Designing a minibinder against isopentenyl-diphosphate Delta-isomerase

A surface that mixes charged, polar and greasy groups poses a chemical problem: a binder must cover the hydrophobic parts while replacing the hydrogen bonds to water that it takes from the rest. Our site, on isopentenyl-diphosphate Delta-isomerase from Bacillota, is such a surface. It is built largely of loops, where lysine, arginine and asparagine lie among leucine, methionine and proline.

The target sequence is: MEIWDILDKQGNKTHRTIVRGEELKDGEYHLVVHIWIMNSKGEFLIQRRADTLKLMPGMWAATGGSALAGEDSKTAALREVKEELGIDINSDSIHKIWRVTRKHNLADVWFVKDDVNIEDLELLEEEVSHAKWVTKEELKSMVTKGEFHNYGAEYFRKLYEYALDTY

The starting design, a minibinder of 82 residues, is: MLKFALSEDYQGEIPEDATEEELIKILSEAVEDYYGPGPSELGHRLTFFIYEGDKLKAKVNLYFEDEESDDPDDLKVSIKEA

Folding the sequences together gives this model.
């Protein structure tokens, strides 16, 4: 049973909580984290949702998930990477690059440069079936084909701009 | 009624007998509600997962045939059975 803090639109705690799967009301949000890992070649590490998941099985996405009640954004980001990919990212190397608002979530987008070796990954098989490095061009193609989760046009534009400035 | 999923946080319902026009209307309203106003956030396409109960039945893509279009009247759907 996963429990989330309910936030207002500004990201302030309302001091109420909700169980994952229960319906958030208008004006209620929970915190989500997305973690983009880029290697020295400018490639992004992406992951595939396990086929056993109820929602959106087989869809590719960035590493991510919901912050737990009482958890801050950076802690959630590092925990999700550890849980889903089995690796420890240096907390000093990860940077929040912006926050995205959707109907019921605030998503903090975290970025880290790390030459993670695919062979060192320990995937959480219940959630992640595969992981791979992709170029920007491959990522764009996957989004166009509906293979990769469409986070929105502005989201990808900002991601690519940040990645270019940091490459 | 069938259910659609746009994201883990956004799901809704569609009639089993929805016309293509009704499907475009329902799904495009969902996009606006979730992402905010304007079809420009769509980019190329959005994929909706369609369920009967808990069973994945199909994927529905909402898209512009002309990738440069942002006119809601140009929206199309395509359906791929699971």
């Amino acid at each position: 049973m996963e429990i989330w803090d309910i936030l207002d639109k500004q990201g302030n705690k309302t001091h109420r909580t909700i169980v994952r799967g229960e319906e958030l009301k208008d004006g209620e949000y929970h915190l989500v984290v997305h973690i983009w890992i880029m290697n020295s070649k400018g490639e992004f590490l992406i992951q595939r949702r396990a086929d056993t998941l109820k929602l959106m099985p087989g869809m590719w996405a960035a590493t991510g998930g919901s912050a737990l009640a009482g958890e801050d954004s950076k802690t959630a980001a590092l925990r999700e990477v550890k849980e889903e990919l089995g690796i420890d990212i240096n907390s000093d190397s990860i940077h929040k690059i912006w926050r995205v608002t959707r109907k019921h979530n605030l998503a903090d987008v975290w970025f880290v440069k790390d030459d993670v070796n695919i062979e060192d990954l320990e995937l959480l098989e219940e959630e992640v079936s595969h992981a791979k490095w992709v170029t920007k061009e491959e990522l764009k193609s996957m989004v166009t084909k509906g293979e990769f989760h469409n986070y929105g046009a502005e989201y990808f534009r900002k991601l690519y701009e940040y990645a270019l400035d940091t490459y | 009624m069938l259910k659609f999923a746009l994201s883990e946080d956004y799901q809704g319902e569609i009639p089993e007998d929805a016309t293509e026009e009704e499907l475009i209307k329902i799904l495009s309203e969902a996009v606006e509600d979730y992402y905010g106003p304007g079809p420009s956030e769509l980019g190329h396409r959005l994929t909706f997962f369609i369920y009967e109960g808990d069973k994945l039945k199909a994927k529905v893509n909402l898209y512009f045939e002309d990738e440069e279009s942002d006119d809601p009247d140009d929206l199309k759907v395509s359906i791929k059975e699971a």

Every structure and binding outcome here is a computed prediction, and none is measured. Each candidate makes one edit to the best design so far.

1. The first candidate edits Leu42 to Arg in a binder loop, where the leucine's backbone forms a hydrogen bond with target Asn150. Given this edit, the model expects binding that is essentially unaltered. Arginine finds no lasting partner, and the binder also loses the contact of its Tyr35 with target Gly152 and the backbone pairing of its Glu41 with target Ala153. These losses seem to cost little, and Leu42 stays.

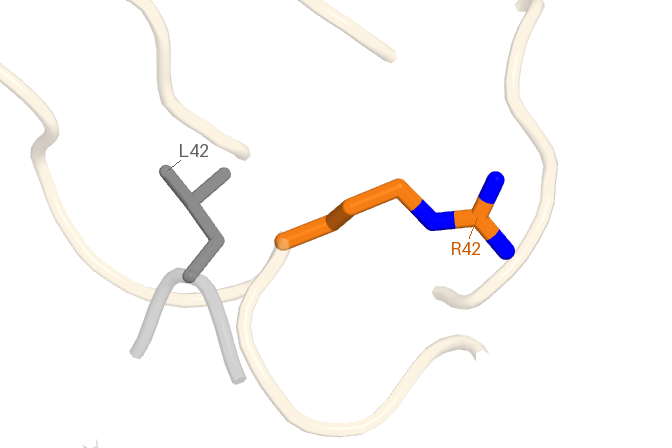
Leu42 to Arg, with the old side chain gray and the new one orange; target residues, blue in close-ups, are too distant to appear here. Throughout, dashed lines are the polar contacts of just the one model drawn; the text goes by what most predictions agree on, which may be fewer bonds.

2. Next is Phe49 to Ile, on the binder's third strand. The phenylalanine ring rests against target Met56, Pro57 and Met59. Think of this as a neutral edit for predicted binding. The smaller isoleucine reaches only Met56, while contacts shift elsewhere: binder Leu6 meets target Asn150, for example, and binder Tyr34 loses its hydrogen bond to target Asn105. Gains may offset losses, and the design keeps Phe49.

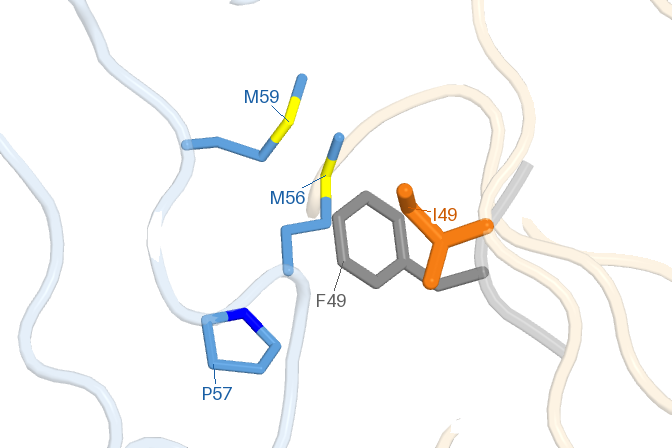
Phe49 to Ile, with target Met56, Pro57 and Met59.

3. This candidate edits Glu41 to Met in a binder loop. The glutamate hydrogen-bonds to the backbone of target Ala153, but lies near the like charge of target Glu154. The change is predicted to be about neutral for binding. Methionine holds no stable contact with the target, so relief from repulsion perhaps balances the lost hydrogen bonds. Glu41 is retained.

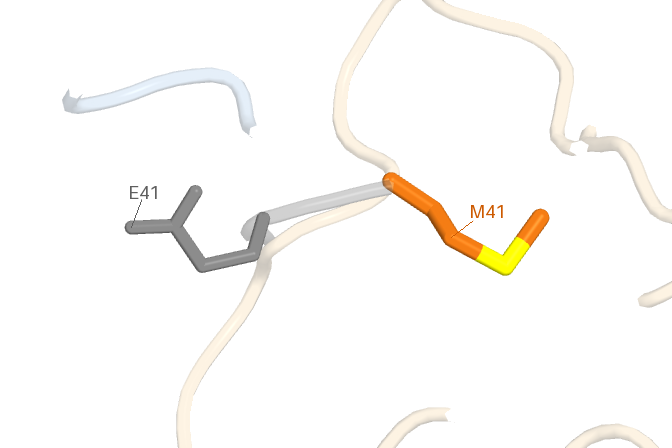
Glu41 to Met, with the old binder laid onto the new pose and no target residue near enough to draw.

4. Now consider Glu8 to Phe. This binder loop residue forms a salt bridge with target Arg20 and leans on target Leu55. After the edit, the binder shows a large predicted loss in affinity relative to the best design so far. The model cannot place it reliably, so its new contacts are unknown. A bulky, uncharged ring probably suits this spot poorly because it cannot supply a salt bridge. The edit is dropped.

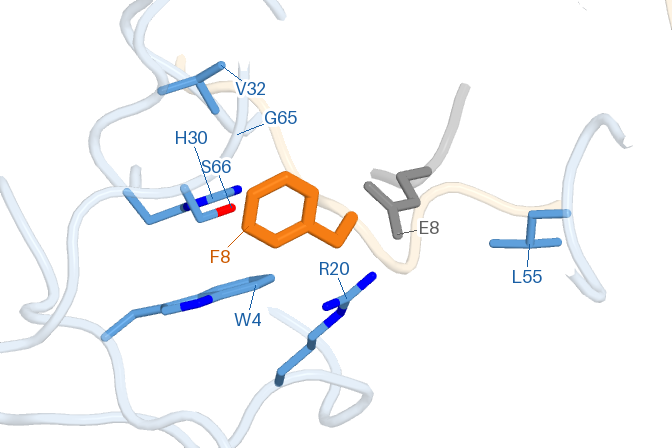
Glu8 to Phe, with the variant laid onto the earlier design's pose, among target residues including Arg20, His30 and Leu55.

5. On the binder's third strand, Leu46 lies against target Asn150, and the edit is Leu46 to Gln. With the binder so modified, its predicted affinity for the target rises. Glutamine makes a hydrogen bond to Asn150, and its amide is plausibly a better neighbour for this polar residue than a hydrocarbon is. Gln46 is carried forward in the new best design so far.

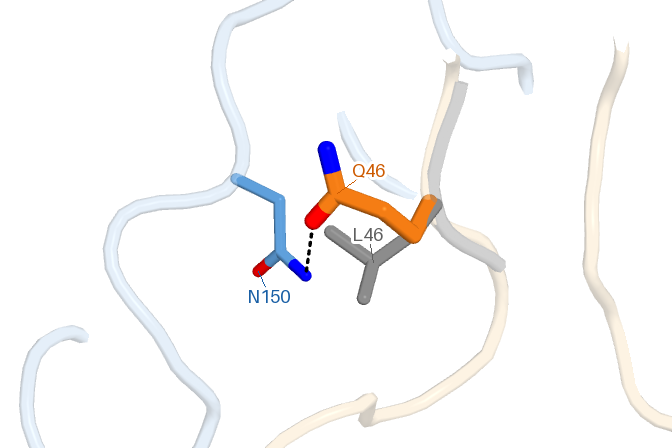
Leu46 to Gln, with target Asn150.

6. The edit Asp33 to Tyr falls in the binder's first helix, where the aspartate both touches target Lys103 and forms a salt bridge with it. Computed affinity following the edit, with the best design so far as reference, decreases. Tyrosine still touches Lys103 but cannot pair with its charge, and binder Tyr10 loses contact with that lysine too. Packing alone appears to be a poor substitute for the ion pair, and Asp33 stays.

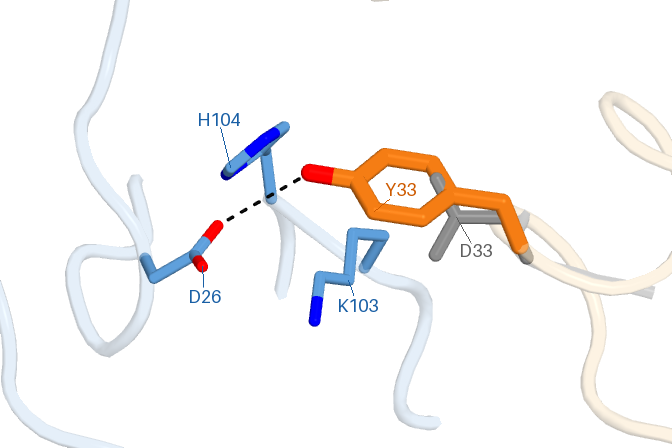
Asp33 to Tyr, with target Asp26, Lys103 and His104.

7. One position along the binder helix comes Tyr34 to Ala. The tyrosine lies against target Arg102, pairs backbone to backbone with target Lys103 and hydrogen-bonds to target Asn105. Given alanine here, the model expects diminished binding. Ala34 only grazes Arg102, and a new hydrogen bond from binder Gln46 to the backbone of target Asn150 does not compensate. The large side chain likely helps seat this part of the helix, since even the backbone pairing goes with it. Tyr34 is kept.

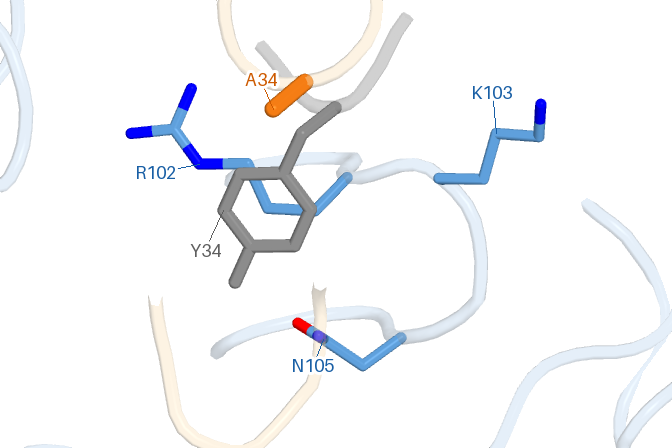
Tyr34 to Ala, with target Arg102, Lys103 and Asn105.

8. This candidate edits Leu56 to Lys on the binder's fourth strand, where the leucine sits against target Pro57. Think of this edit as a downgrade to predicted binding. Lysine still meets Pro57, and binder Asp54 adds packing against target Lys54, so the contacts do not explain the loss. One possibility is that a positive charge is unwelcome beside a nonpolar ring. The binder keeps Leu56.

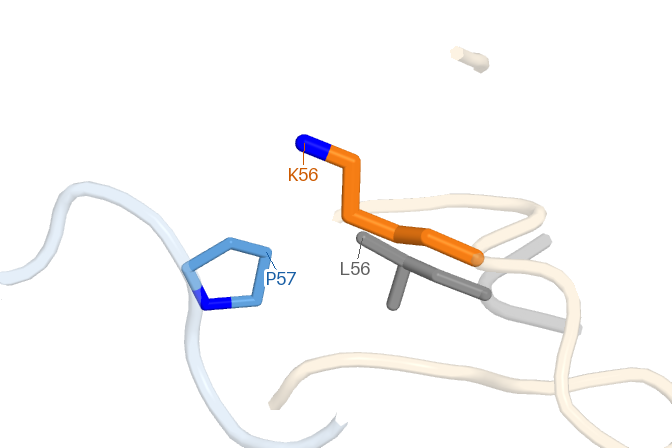
Leu56 to Lys, with target Pro57.

9. Next is His44 to Phe, in a binder loop that touches target Thr144 through this histidine. The change is roughly neutral for modelled binding. The new ring settles against target Ala153 instead, and binder Leu42 loses its backbone hydrogen bond to target Asn150. This looks like an exchange of contacts without net benefit, and it is not carried forward.

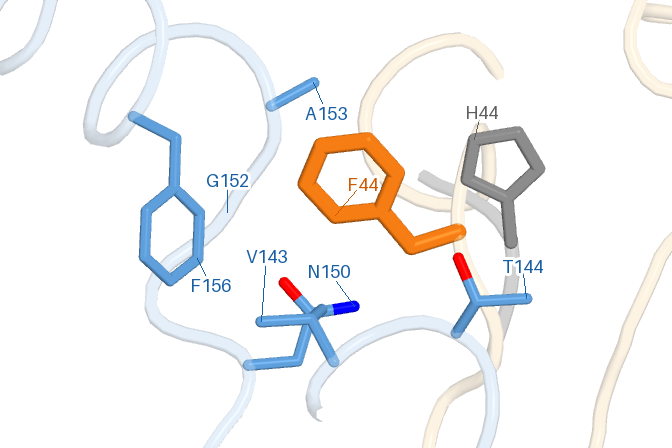
His44 to Phe, with target residues including Thr144, Asn150 and Ala153.

10. The edit Thr47 to Val returns to the binder's third strand, where the threonine contacts target Met59. After the edit, the binder shows a predicted gain in affinity over the best design so far. Valine keeps Met59 and also reaches target Gly146, while binder Asp54 gains packing against target Lys54. Valine has nearly threonine's shape, with a methyl in place of the hydroxyl, which probably suits the greasy methionine better. Val47 joins Gln46 in the best design so far.

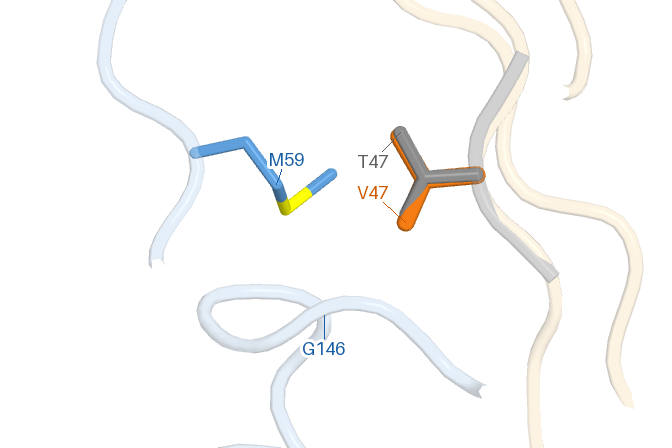
Thr47 to Val, with target Met59 and Gly146.

11. The binder's loop histidine, still resting on target Thr144, now takes the edit His44 to Arg. With this modification, predicted affinity for the target holds about steady. Arginine makes no persistent contact, and binder Tyr35 parts from target Gly152. Together with the phenylalanine result, this suggests that the contact with Thr144 from this position contributes little. His44 remains.

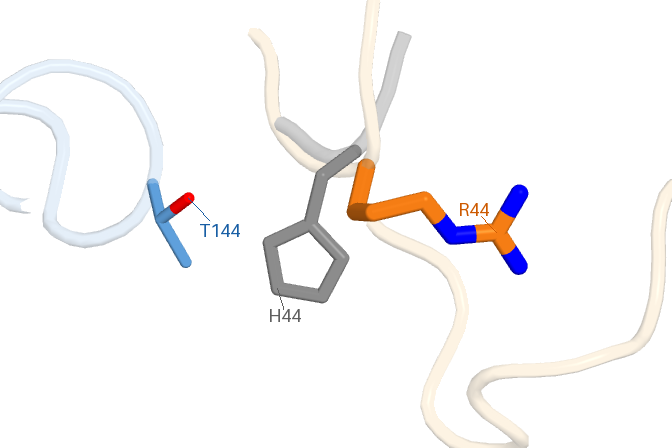
His44 to Arg, with target Thr144.

12. This candidate edits Asp54 to Tyr in a binder loop. The aspartate lies against target Lys54 and forms a salt bridge with it. Predicted affinity following the edit drops far below that of the best design so far. No trustworthy bound arrangement emerges, so we cannot say what the tyrosine touches. Loss of the charge pair is a likely cause, though the added bulk may also matter. Asp54 stays.

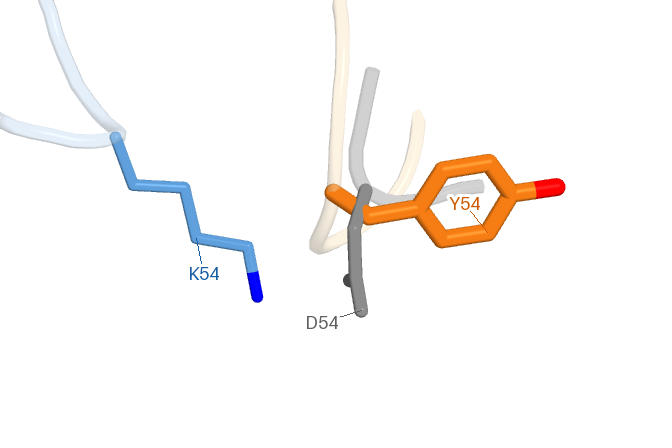
Asp54 to Tyr, with target Lys54.

13. Now take Glu8 to Asp. In the model of the best design so far, this binder glutamate forms salt bridges with target Arg20 and Arg49, and rests against Arg49 and target Met56. Given the shorter acid, the model expects binding that is much the same. Aspartate keeps only the salt bridge to Arg49, while binder Gln46 trades packing for a hydrogen bond with target Asn150. Set beside the phenylalanine result at position 8, this suggests that charge matters more than exact reach. Glu8 is retained.

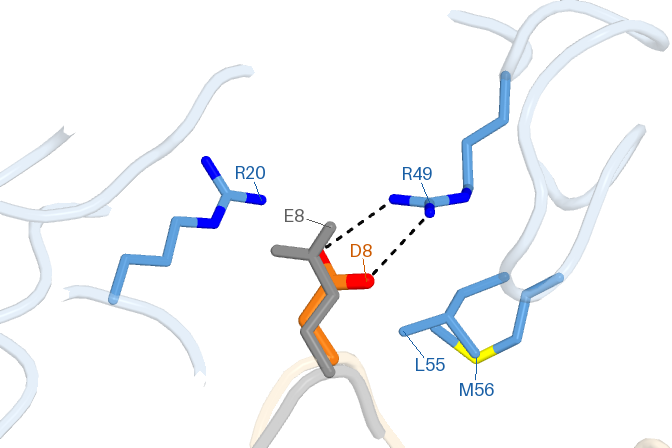
Glu8 to Asp, with target Arg20, Arg49, Leu55 and Met56.

14. The edit Glu67 to Pro alters a binder loop residue that only brushes target Thr144. Think of it as a neutral edit for computed binding. Proline has no regular contact with the target, and binder Asp54 loses its packing against target Lys54. Position 67 is probably too peripheral to matter much, and Glu67 stays.

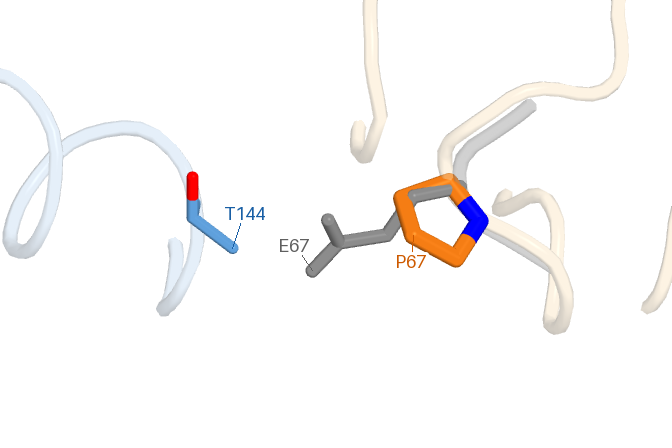
Glu67 to Pro, with target Thr144.

15. This candidate edits Ala5 to Leu on the binder's first strand, where the alanine scarcely reaches target Leu55. The change is predicted to help binding. The longer side chain now nestles against Leu55, and this hydrophobic contact is the likely source of the gain. Other contacts shift as well: binder Glu41 gains hydrogen bonds to the backbone of target Ala153 and Glu154, for instance, while binder Arg45 loses one to target Asn150. Leu5 is carried forward.

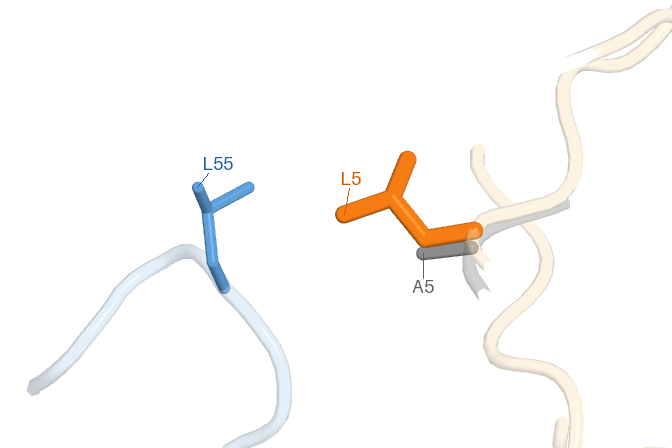
Ala5 to Leu, with target Leu55.

The best design overall combines Leu46 to Gln, Thr47 to Val and Ala5 to Leu. It is predicted to bind far better than the starting design, and its interface is modelled with confidence.

Its sequence is: MLKFLLSEDYQGEIPEDATEEELIKILSEAVEDYYGPGPSELGHRQVFFIYEGDKLKAKVNLYFEDEESDDPDDLKVSIKEA

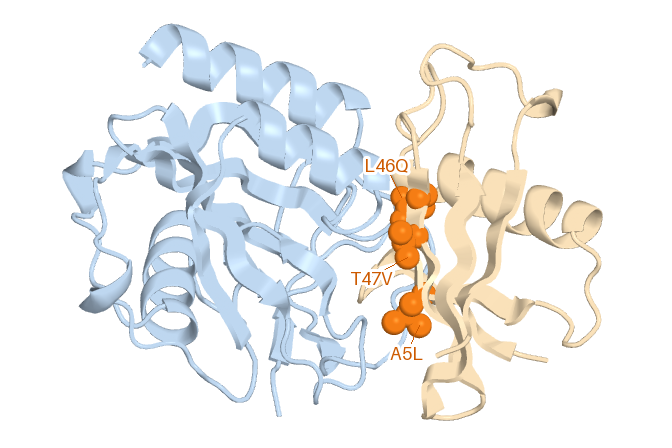
The whole final complex, with the target pale blue, the binder pale orange and the side chains that differ from the start as orange spheres.

What does this target want from a binder? The predictions favor acids facing its basic residues: Glu or Asp at binder position 8 near target Arg20 and Arg49, binder Asp33 against target Lys103, and binder Asp54 against target Lys54. They also favor side chains able to hydrogen-bond beside its asparagines, with binder Gln46 meeting target Asn150 and the large binder Tyr34 spanning target Arg102, Lys103 and Asn105.

On the hydrophobic patches, the predictions favor nonpolar partners: binder Leu5 on target Leu55, binder Val47 on target Met59, and binder Leu56 on target Pro57. Binder position 49 accepts either Phe or Ile, and its loop positions 41, 42, 44 and 67 tolerate the edits tried without benefiting from them. The predictions argue against replacing the salt-bridging acids with aromatic rings, cutting Tyr34 down to alanine, or putting lysine in place of Leu56.